# A Minibinder for a CheW-like Domain, One Change at a Time

The target is a CheW-like domain-containing protein from Undibacterium, and the binder is a 67-residue minibinder.

Target sequence: MSSANAWLLDVGDGRQVAIGQRELIQIMDAQDSFEVPLAPAHMREIIFWQKHAVPVMQLPVRLGGRACTGNILALVAFHDAVSNTAGLGAIHLAAPPVRVLVDDNQASSLDEAGWEGMAISCFEQQGQSIPVLDLSRLFSAAH

Starting binder sequence: MKEVEVFELRYGDDMHLILKRIKEGDKETLYLIIRRNLEGNATVYIFEVTPDNKPRKIEEFTEEELE

Predicted starting complex, target first:
Amino acid sequence: MSSANAWLLDVGDGRQVAIGQRELIQIMDAQDSFEVPLAPAHMREIIFWQKHAVPVMQLPVRLGGRACTGNILALVAFHDAVSNTAGLGAIHLAAPPVRVLVDDNQASSLDEAGWEGMAISCFEQQGQSIPVLDLSRLFSAAH
Amino acid sequence: MKEVEVFELRYGDDMHLILKRIKEGDKETLYLIIRRNLEGNATVYIFEVTPDNKPRKIEEFTEEELE
């Protein structure tokens, strides 16, 4: 059994999530976004990055919580299963990402309501269950 | 010279966004075209993004049912 590197993300509203090591492209300042009318409250901003239009997510808002007030975006990449191509997204962060090493022994079944359909697994960290996000599903869903 | 960039995003099954950025000389214009399909009825919204990054609706129309 082995361990894996991941990024621990503070998405605000007292919530932490994780993504895979290769899914984080870079950190950006949260500036100059365009509002998308009629979009879900958690995904109503778009930024332009290197000739891409990138949707921006307020992850706590998707869970019925409060918007992140931080000035940081995590630019993330994922495989878009619908189009079978690479996808890009951005996530508001309250603090810079922290690298963590997750042992297989820390893995547990996802047991938190509200994370179903948005996470592929979870692990325990300091008494908290941390979901590992399914970025493709997260950015493809209307909810 | 006129340069046009088009970007496409899908927000779930129900909402399709087209962003059109037009640069002509020193002028840059951004349009957001939103096609929203609910229960077989599609409504298209066209917005112009003003210089302060806020959308202003300039057109709205309903397409025929897709059924």

Every structure and every change in binding described here is computed by a model that judges predicted interfaces; nothing has been measured.

## 1. L30I

If L30I is tested, it should come out level with the best design so far, which at this point is the starting design. L30 sits on the binder's third strand, where it lies against the target's F34 and F48. I30 keeps both neighbors. The likely reason for the tie is that leucine and isoleucine are equally greasy and nearly equal in size. The starting design stays in place.

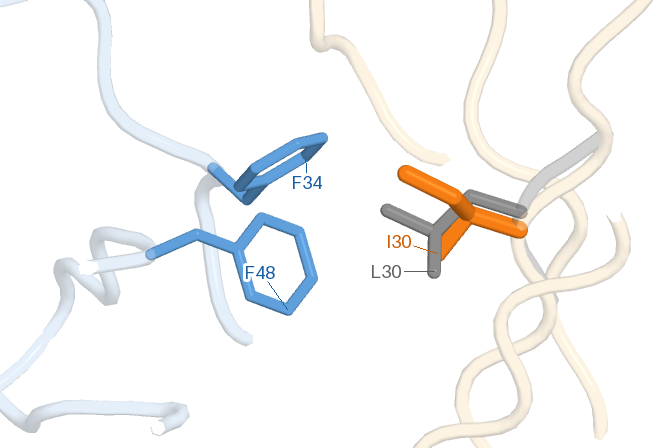
Close-up of L30I with the target's F34 and F48; the old side chain is gray, the new one orange and the target's residues blue. Throughout, dashed lines are the polar contacts of just the one model drawn; a bond that most other predictions lack is treated as absent in the text.

## 2. N53Y

Modeling suggests that, upon N53Y, the binder retains its affinity for the target. N53 is in a loop near the end of the binder, resting on the target's F34. Y53 keeps that contact, reaches the target's D32 as well, and forms a hydrogen bond with it. The added contacts bring no predicted gain, and the model's picture doesn't show why. The variant is not carried forward.

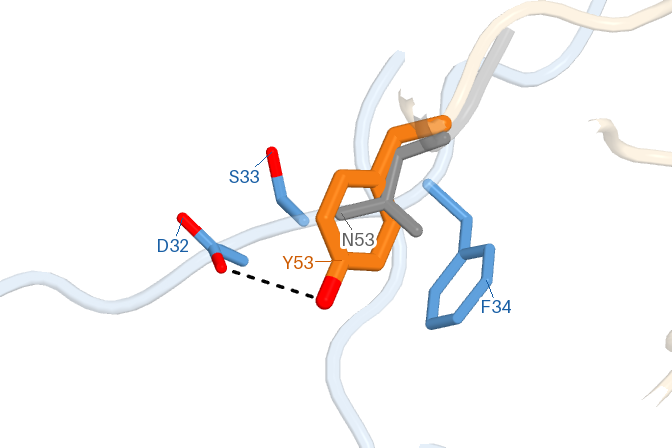
Close-up of N53Y with the target's D32, S33 and F34.

## 3. F47W

F47W leaves the binder's predicted hold on the target looser than in the best design so far. F47, on the fourth strand, sits against the target's P37, and W47 does the same. The listed contacts therefore don't explain the loss. One possibility is that tryptophan, the larger side chain, fits less comfortably in the space phenylalanine fills. F47 stays.

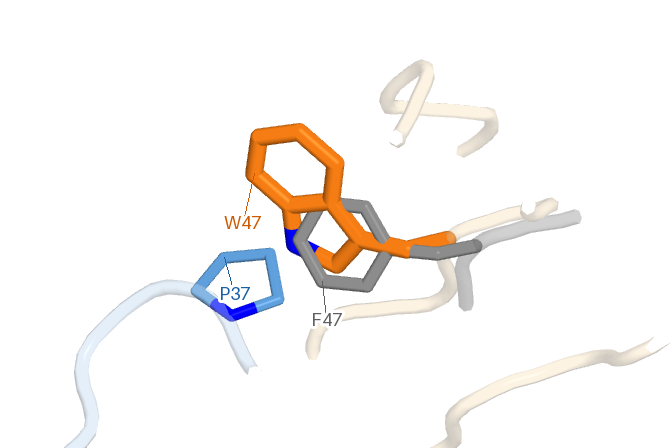
Close-up of F47W with the target's P37.

## 4. L9E

In a word, L9E is predicted to be much worse. L9 lies on the first strand, against the target's I46. E9 loses that contact and only grazes the target's A53, while the binder's R36 also comes away from the target's L38. The probable cause is charge: glutamate carries a negative one, and a greasy neighbor such as I46 offers it nothing in return. L9 stays.

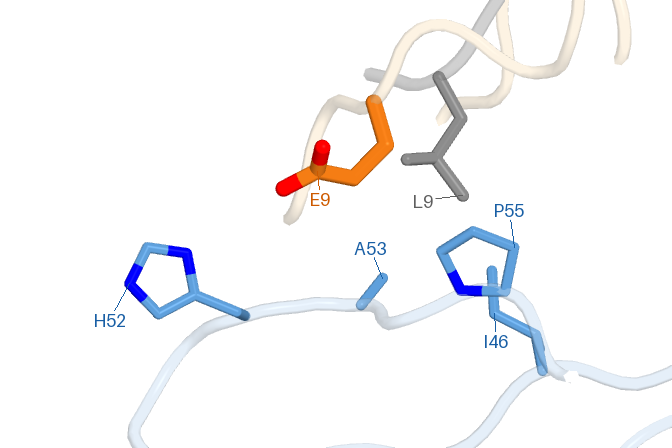
Close-up of L9E with the target's I46, H52, A53 and P55.

## 5. Y45Q

Relative to the best design so far, Y45Q makes the predicted interaction with the target neither stronger nor weaker. Y45 is on the fourth strand and leans on the target's L38. Q45, smaller and not aromatic, keeps only a faint touch there. Since the contact thins without a predicted cost, it probably contributes little to binding. The best design so far keeps its tyrosine.

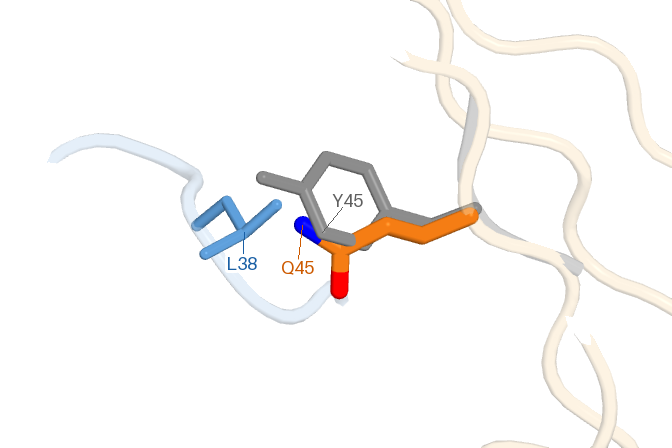
Close-up of Y45Q with the target's L38.

## 6. F47M

If F47M is tested, it should come out behind the best design so far. M47 still meets the target's P37, as F47 does. Around it, the binder's L32 gains the target's F34, while V49 loses F34 and P55 loses E35. Methionine is flexible and lacks an aromatic ring, so it may hold this spot less firmly. Here too, F47 stays.

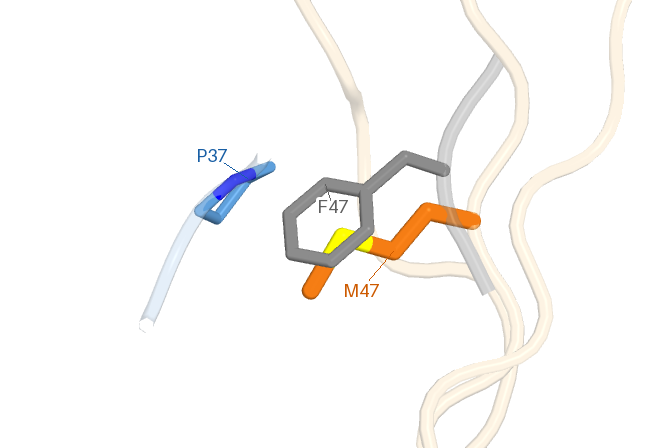
Close-up of F47M with the target's P37.

## 7. F7I

Modeling suggests that, upon F7I, the binder loses affinity for the target. F7, on the first strand, spans the target's F48, H52 and A53; I7 keeps only A53. Elsewhere the side chain of the binder's Y11 gains a hydrogen bond to the backbone of the target's M43, but L9, R21 and R36 lose their contacts with I46, F48 and L38. Isoleucine is smaller and has no ring, which probably explains the shorter reach. F7 is retained.

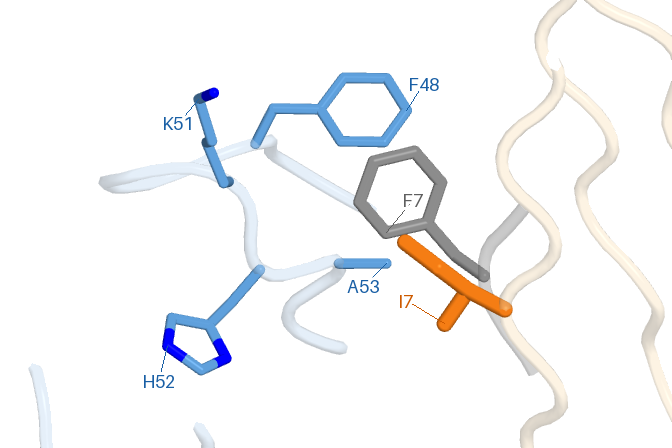
Close-up of F7I with the target's F48, K51, H52 and A53.

## 8. M15A

M15A leaves the predicted hold on the target far looser than in the best design so far. M15, on the second strand, covers the target's L38 and A39. A15 has no steady contact with the target at all, and a new contact between the binder's L32 and the target's P37 does not make up for it. The likely reason is size: alanine is too short to fill the space methionine occupies. M15 stays.

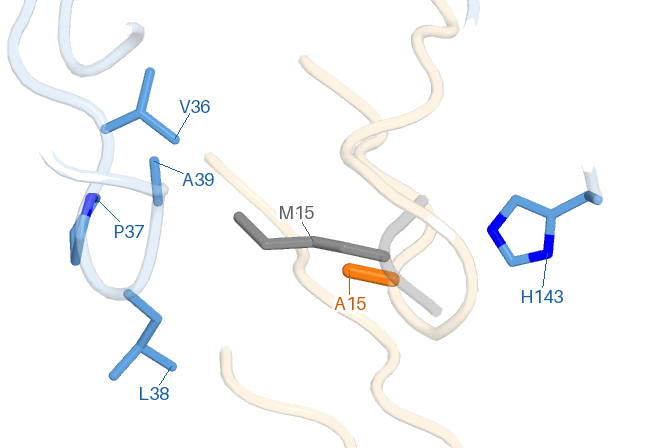
Close-up of M15A with the target's V36, P37, L38, A39 and H143.

## 9. Y11L

In a word, Y11L is predicted to be worse. Y11 is on the first strand, set against the target's A39 and M43. L11 brushes A39, M43, A142 and H143 without settling on any of them, and the binder's R36 loses the target's L38. Leucine is greasy but smaller than tyrosine, so it probably fills this site poorly. The tyrosine remains.

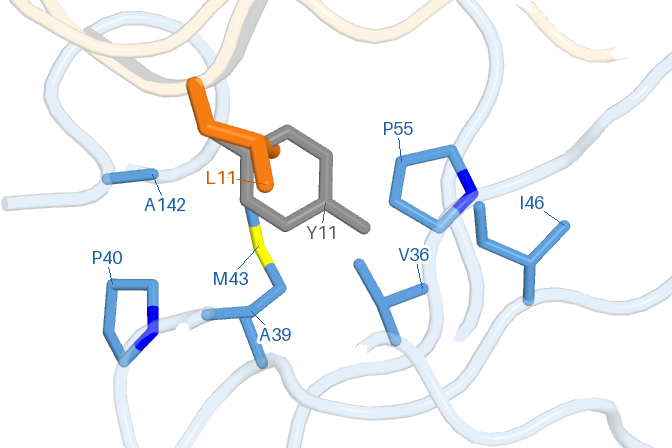
Close-up of Y11L with the target's V36, A39, P40, M43, I46, P55 and A142.

## 10. Y11V

Relative to the best design so far, Y11V makes the predicted interaction with the target much weaker. The side chain is now smaller still. V11 gives up Y11's contacts with the target's A39 and M43 and is left with a slight touch on P40. Set beside the leucine variant, this suggests that the site needs bulk: the less of it there is, the larger the predicted loss. Y11 stays.

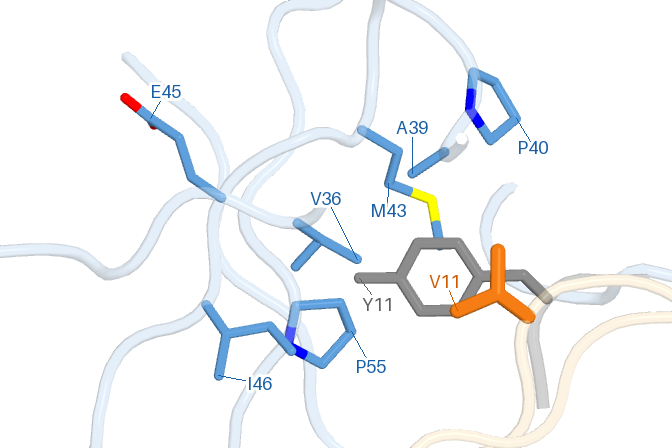
Close-up of Y11V with the target's V36, A39, P40, M43, E45, I46 and P55.

## 11. P55Y

If P55Y is tested, it should come out behind the best design so far. P55 lies in the loop after the fourth strand, against the target's E35 and P37. Y55 keeps P37 but loses E35. Nearby, the binder's N53 leaves the target's F34, while L32 gains P37. Tyrosine is much larger than proline, and making room for it may disturb this edge of the interface. P55 is kept.

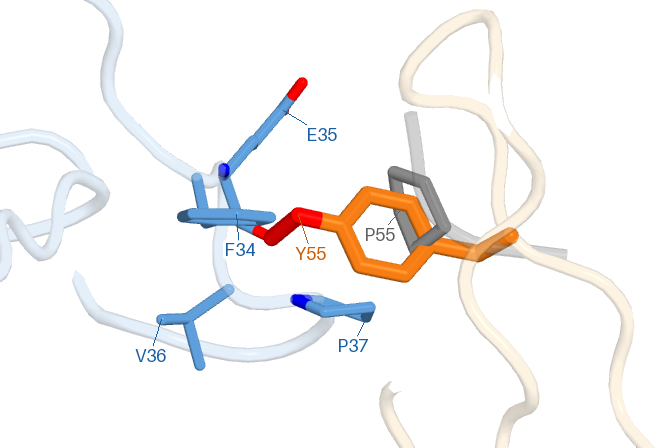
Close-up of P55Y with the target's F34, E35, V36 and P37.

## 12. L17M

Modeling suggests that, upon L17M, the binder retains its affinity for the target. L17, on the second strand, rests on the target's V36, and M17 does too. The binder's F47 gains the target's L38 and P51 gains F34, while N53 loses F34. Methionine and leucine are both greasy and similar in size, which probably accounts for the even result. The leucine stays in the best design so far.

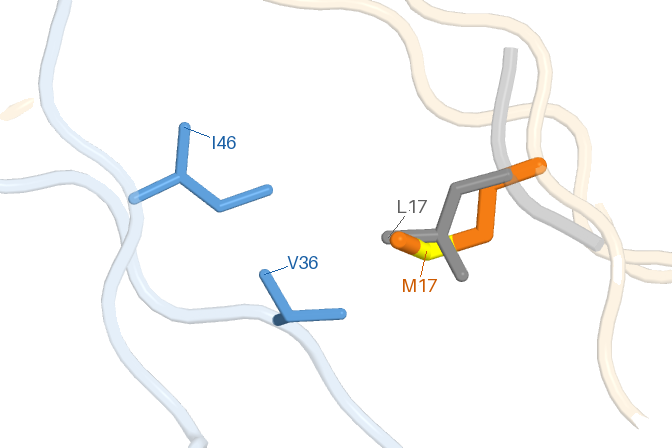
Close-up of L17M with the target's V36 and I46.

## 13. N53H

N53H leaves the predicted hold on the target as it was. H53 keeps N53's contact with the target's F34 and adds one with D32. As with tyrosine at this position, the extra contact brings no predicted gain. The loop here seems to tolerate quite different side chains without depending on any of them. N53 remains.

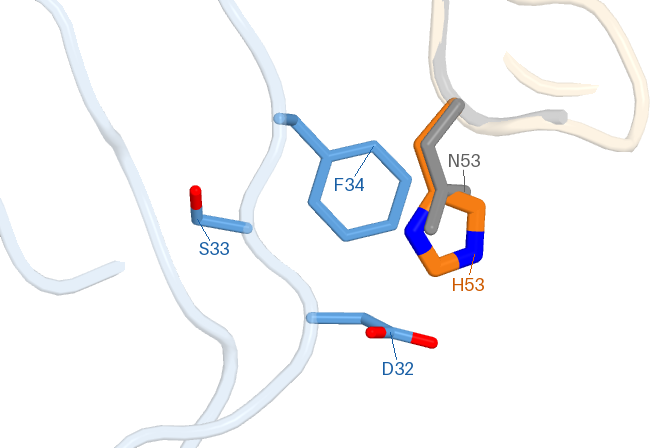
Close-up of N53H with the target's D32, S33 and F34.

## 14. L19I

In a word, L19I is predicted to be better. L19 is on the second strand, against the target's I46. I19 keeps that contact and adds the target's F34, although the binder's P55 loses E35. The two side chains are equally greasy and differ mainly in shape, so the wider contact is a plausible reason for the gain, though not a proven one. L19I is carried forward, and the best design so far now has I19.

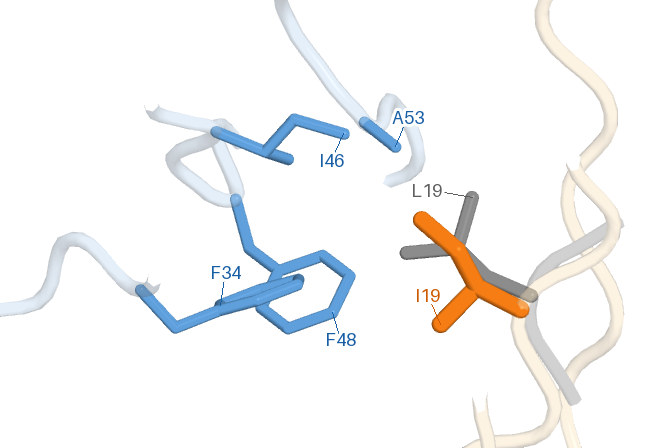
Close-up of L19I with the target's F34, I46, F48 and A53.

## 15. R21K

Relative to the best design so far, R21K makes the predicted interaction with the target neither stronger nor weaker. R21, on the second strand, lies along the target's F48, and K21 does the same; the binder's R36 loses the target's L38. Both side chains are long and positively charged, so either can probably rest against the aromatic ring. R21 stays.

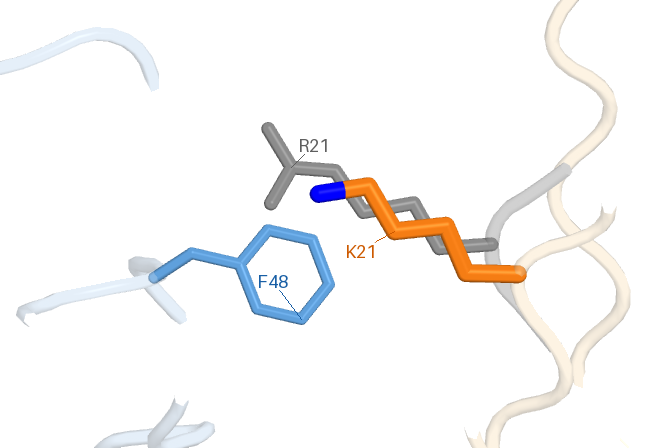
Close-up of R21K with the target's F48.

## 16. P51K

If P51K is tested, it should come out ahead of the best design so far. P51 is in the loop after the fourth strand and has no steady contact with the target. K51 lies against the target's D32 and F34, and its side chain hydrogen-bonds to the backbone of Q31, D32 and S33. Elsewhere the binder's G12 gains a backbone-to-backbone hydrogen bond with A141, E28 gains F34 and L32 gains V36, while L9 loses I46. Lysine's positive charge probably suits a site beside the negative D32. P51K is carried forward along with L19I.

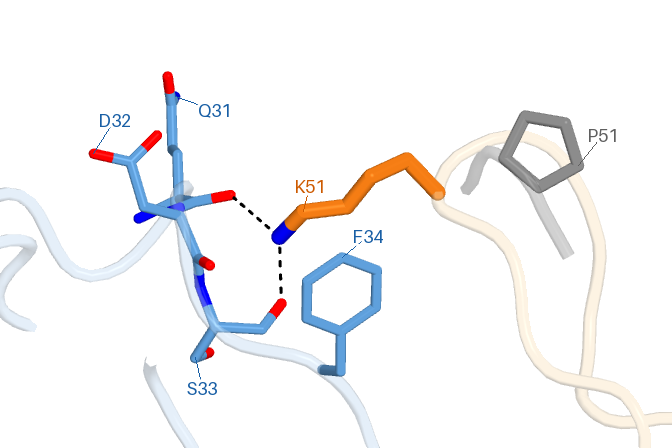
Close-up of P51K with the target's Q31, D32, S33 and F34, the old binder laid onto the new pose.

## 17. R21L

Modeling suggests that, upon R21L, the binder loses affinity for the target. Where R21 lies along the target's F48, L21 finds no steady contact. The binder's K51 also loses its hydrogen bonds to the backbone of the target's Q31 and S33, while F7 gains the target's own K51. Leucine is shorter and uncharged, and the lysine variant held its ground, so length and positive charge are probably what matter here. R21 stays.

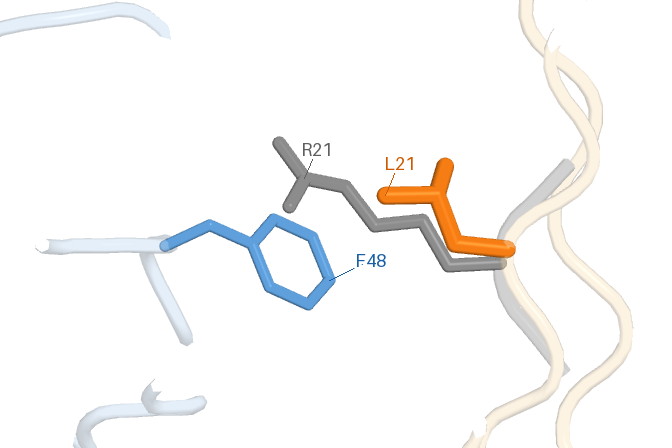
Close-up of R21L with the target's F48.

## 18. L30Q

L30Q leaves the predicted hold on the target far looser than in the best design so far. Q30 keeps L30's contact with the target's F34 but loses F48. The binder's G12, E28 and F47 lose their contacts with A141, F34 and L38, while F7 gains the target's K51 and L9 gains I46 and A53. Glutamine is polar, which probably suits this greasy spot badly; isoleucine, greasy like leucine, cost nothing. L30 stays.

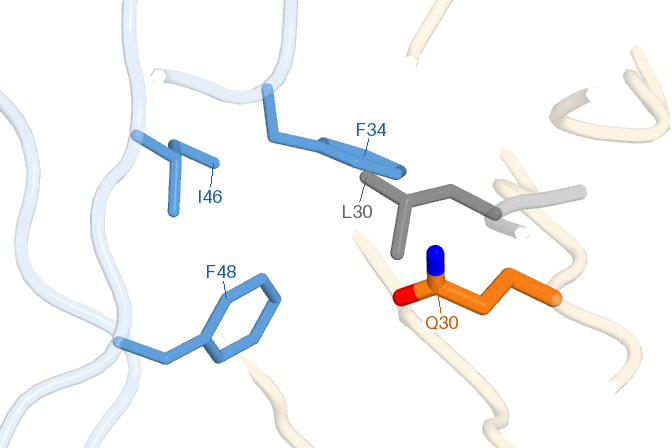
Close-up of L30Q with the target's F34, I46 and F48.

## 19. L32K

In a word, L32K is predicted to be worse. L32, on the third strand, rests on the target's V36. K32 has no steady contact, and the whole binder shifts on the target. G12, I19 and E28 lose A141, I46 and F34, while F7 gains the target's K51, L9 gains A53 and the side chain of Y31 gains a hydrogen bond to the backbone of E35. A charged lysine is probably a poor replacement for leucine beside V36. L32 stays.

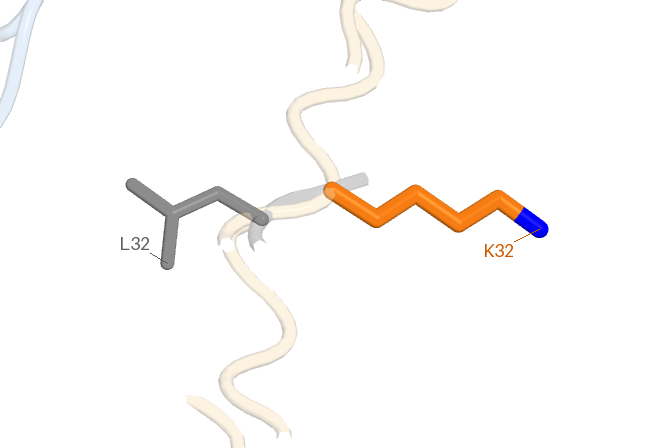
Close-up of L32K, the old binder laid onto the new pose; no target residue is close enough to be drawn.

## The final design

The overall best is the starting design with L19I and P51K, and it is predicted to bind far better than the start.

Final binder sequence: MKEVEVFELRYGDDMHLIIKRIKEGDKETLYLIIRRNLEGNATVYIFEVTKDNKPRKIEEFTEEELE

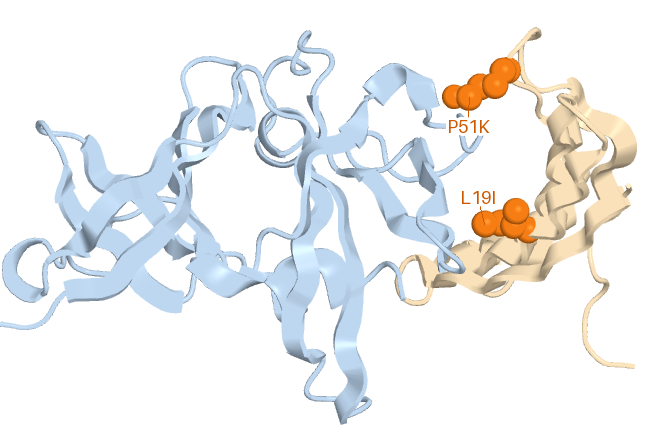
The whole final complex, with the target in pale blue, the binder in pale orange and the side chains that differ from the start as orange spheres.

## What this target wants from a binder

The predictions favor a greasy binder face with aromatic side chains at key points and positive charge at chosen places on its edge.

On the first strand, keep large aromatics at F7, which covers the target's F48, H52 and A53, and at Y11, which sits by A39 and M43. Smaller greasy replacements are predicted to lose at both. Between them, position 9 should not carry a negative charge.

On the second strand, M15 needs its length to cover L38 and A39. Position 17 accepts leucine or methionine against V36, and position 19 favors isoleucine over leucine. Position 21 wants a long, positively charged side chain along F48; arginine and lysine are predicted to serve equally well.

On the third strand, position 30 accepts leucine or isoleucine near F34 and F48 but not polar glutamine, and position 32 should not become lysine. On the fourth, F47 is predicted to beat both tryptophan and methionine, though the contacts do not say why, while Y45 can be replaced by glutamine at no predicted cost.

In the loop that follows, lysine at position 51 is the clearest opportunity, reaching the backbone of Q31, D32 and S33. Position 53 is forgiving, and P55 is better left alone than made into tyrosine.

Above all, avoid trimming the large side chains or putting polar or charged groups where the binder meets greasy target residues. A new contact is not a gain in itself: both changes at N53 add one, and neither is predicted to help.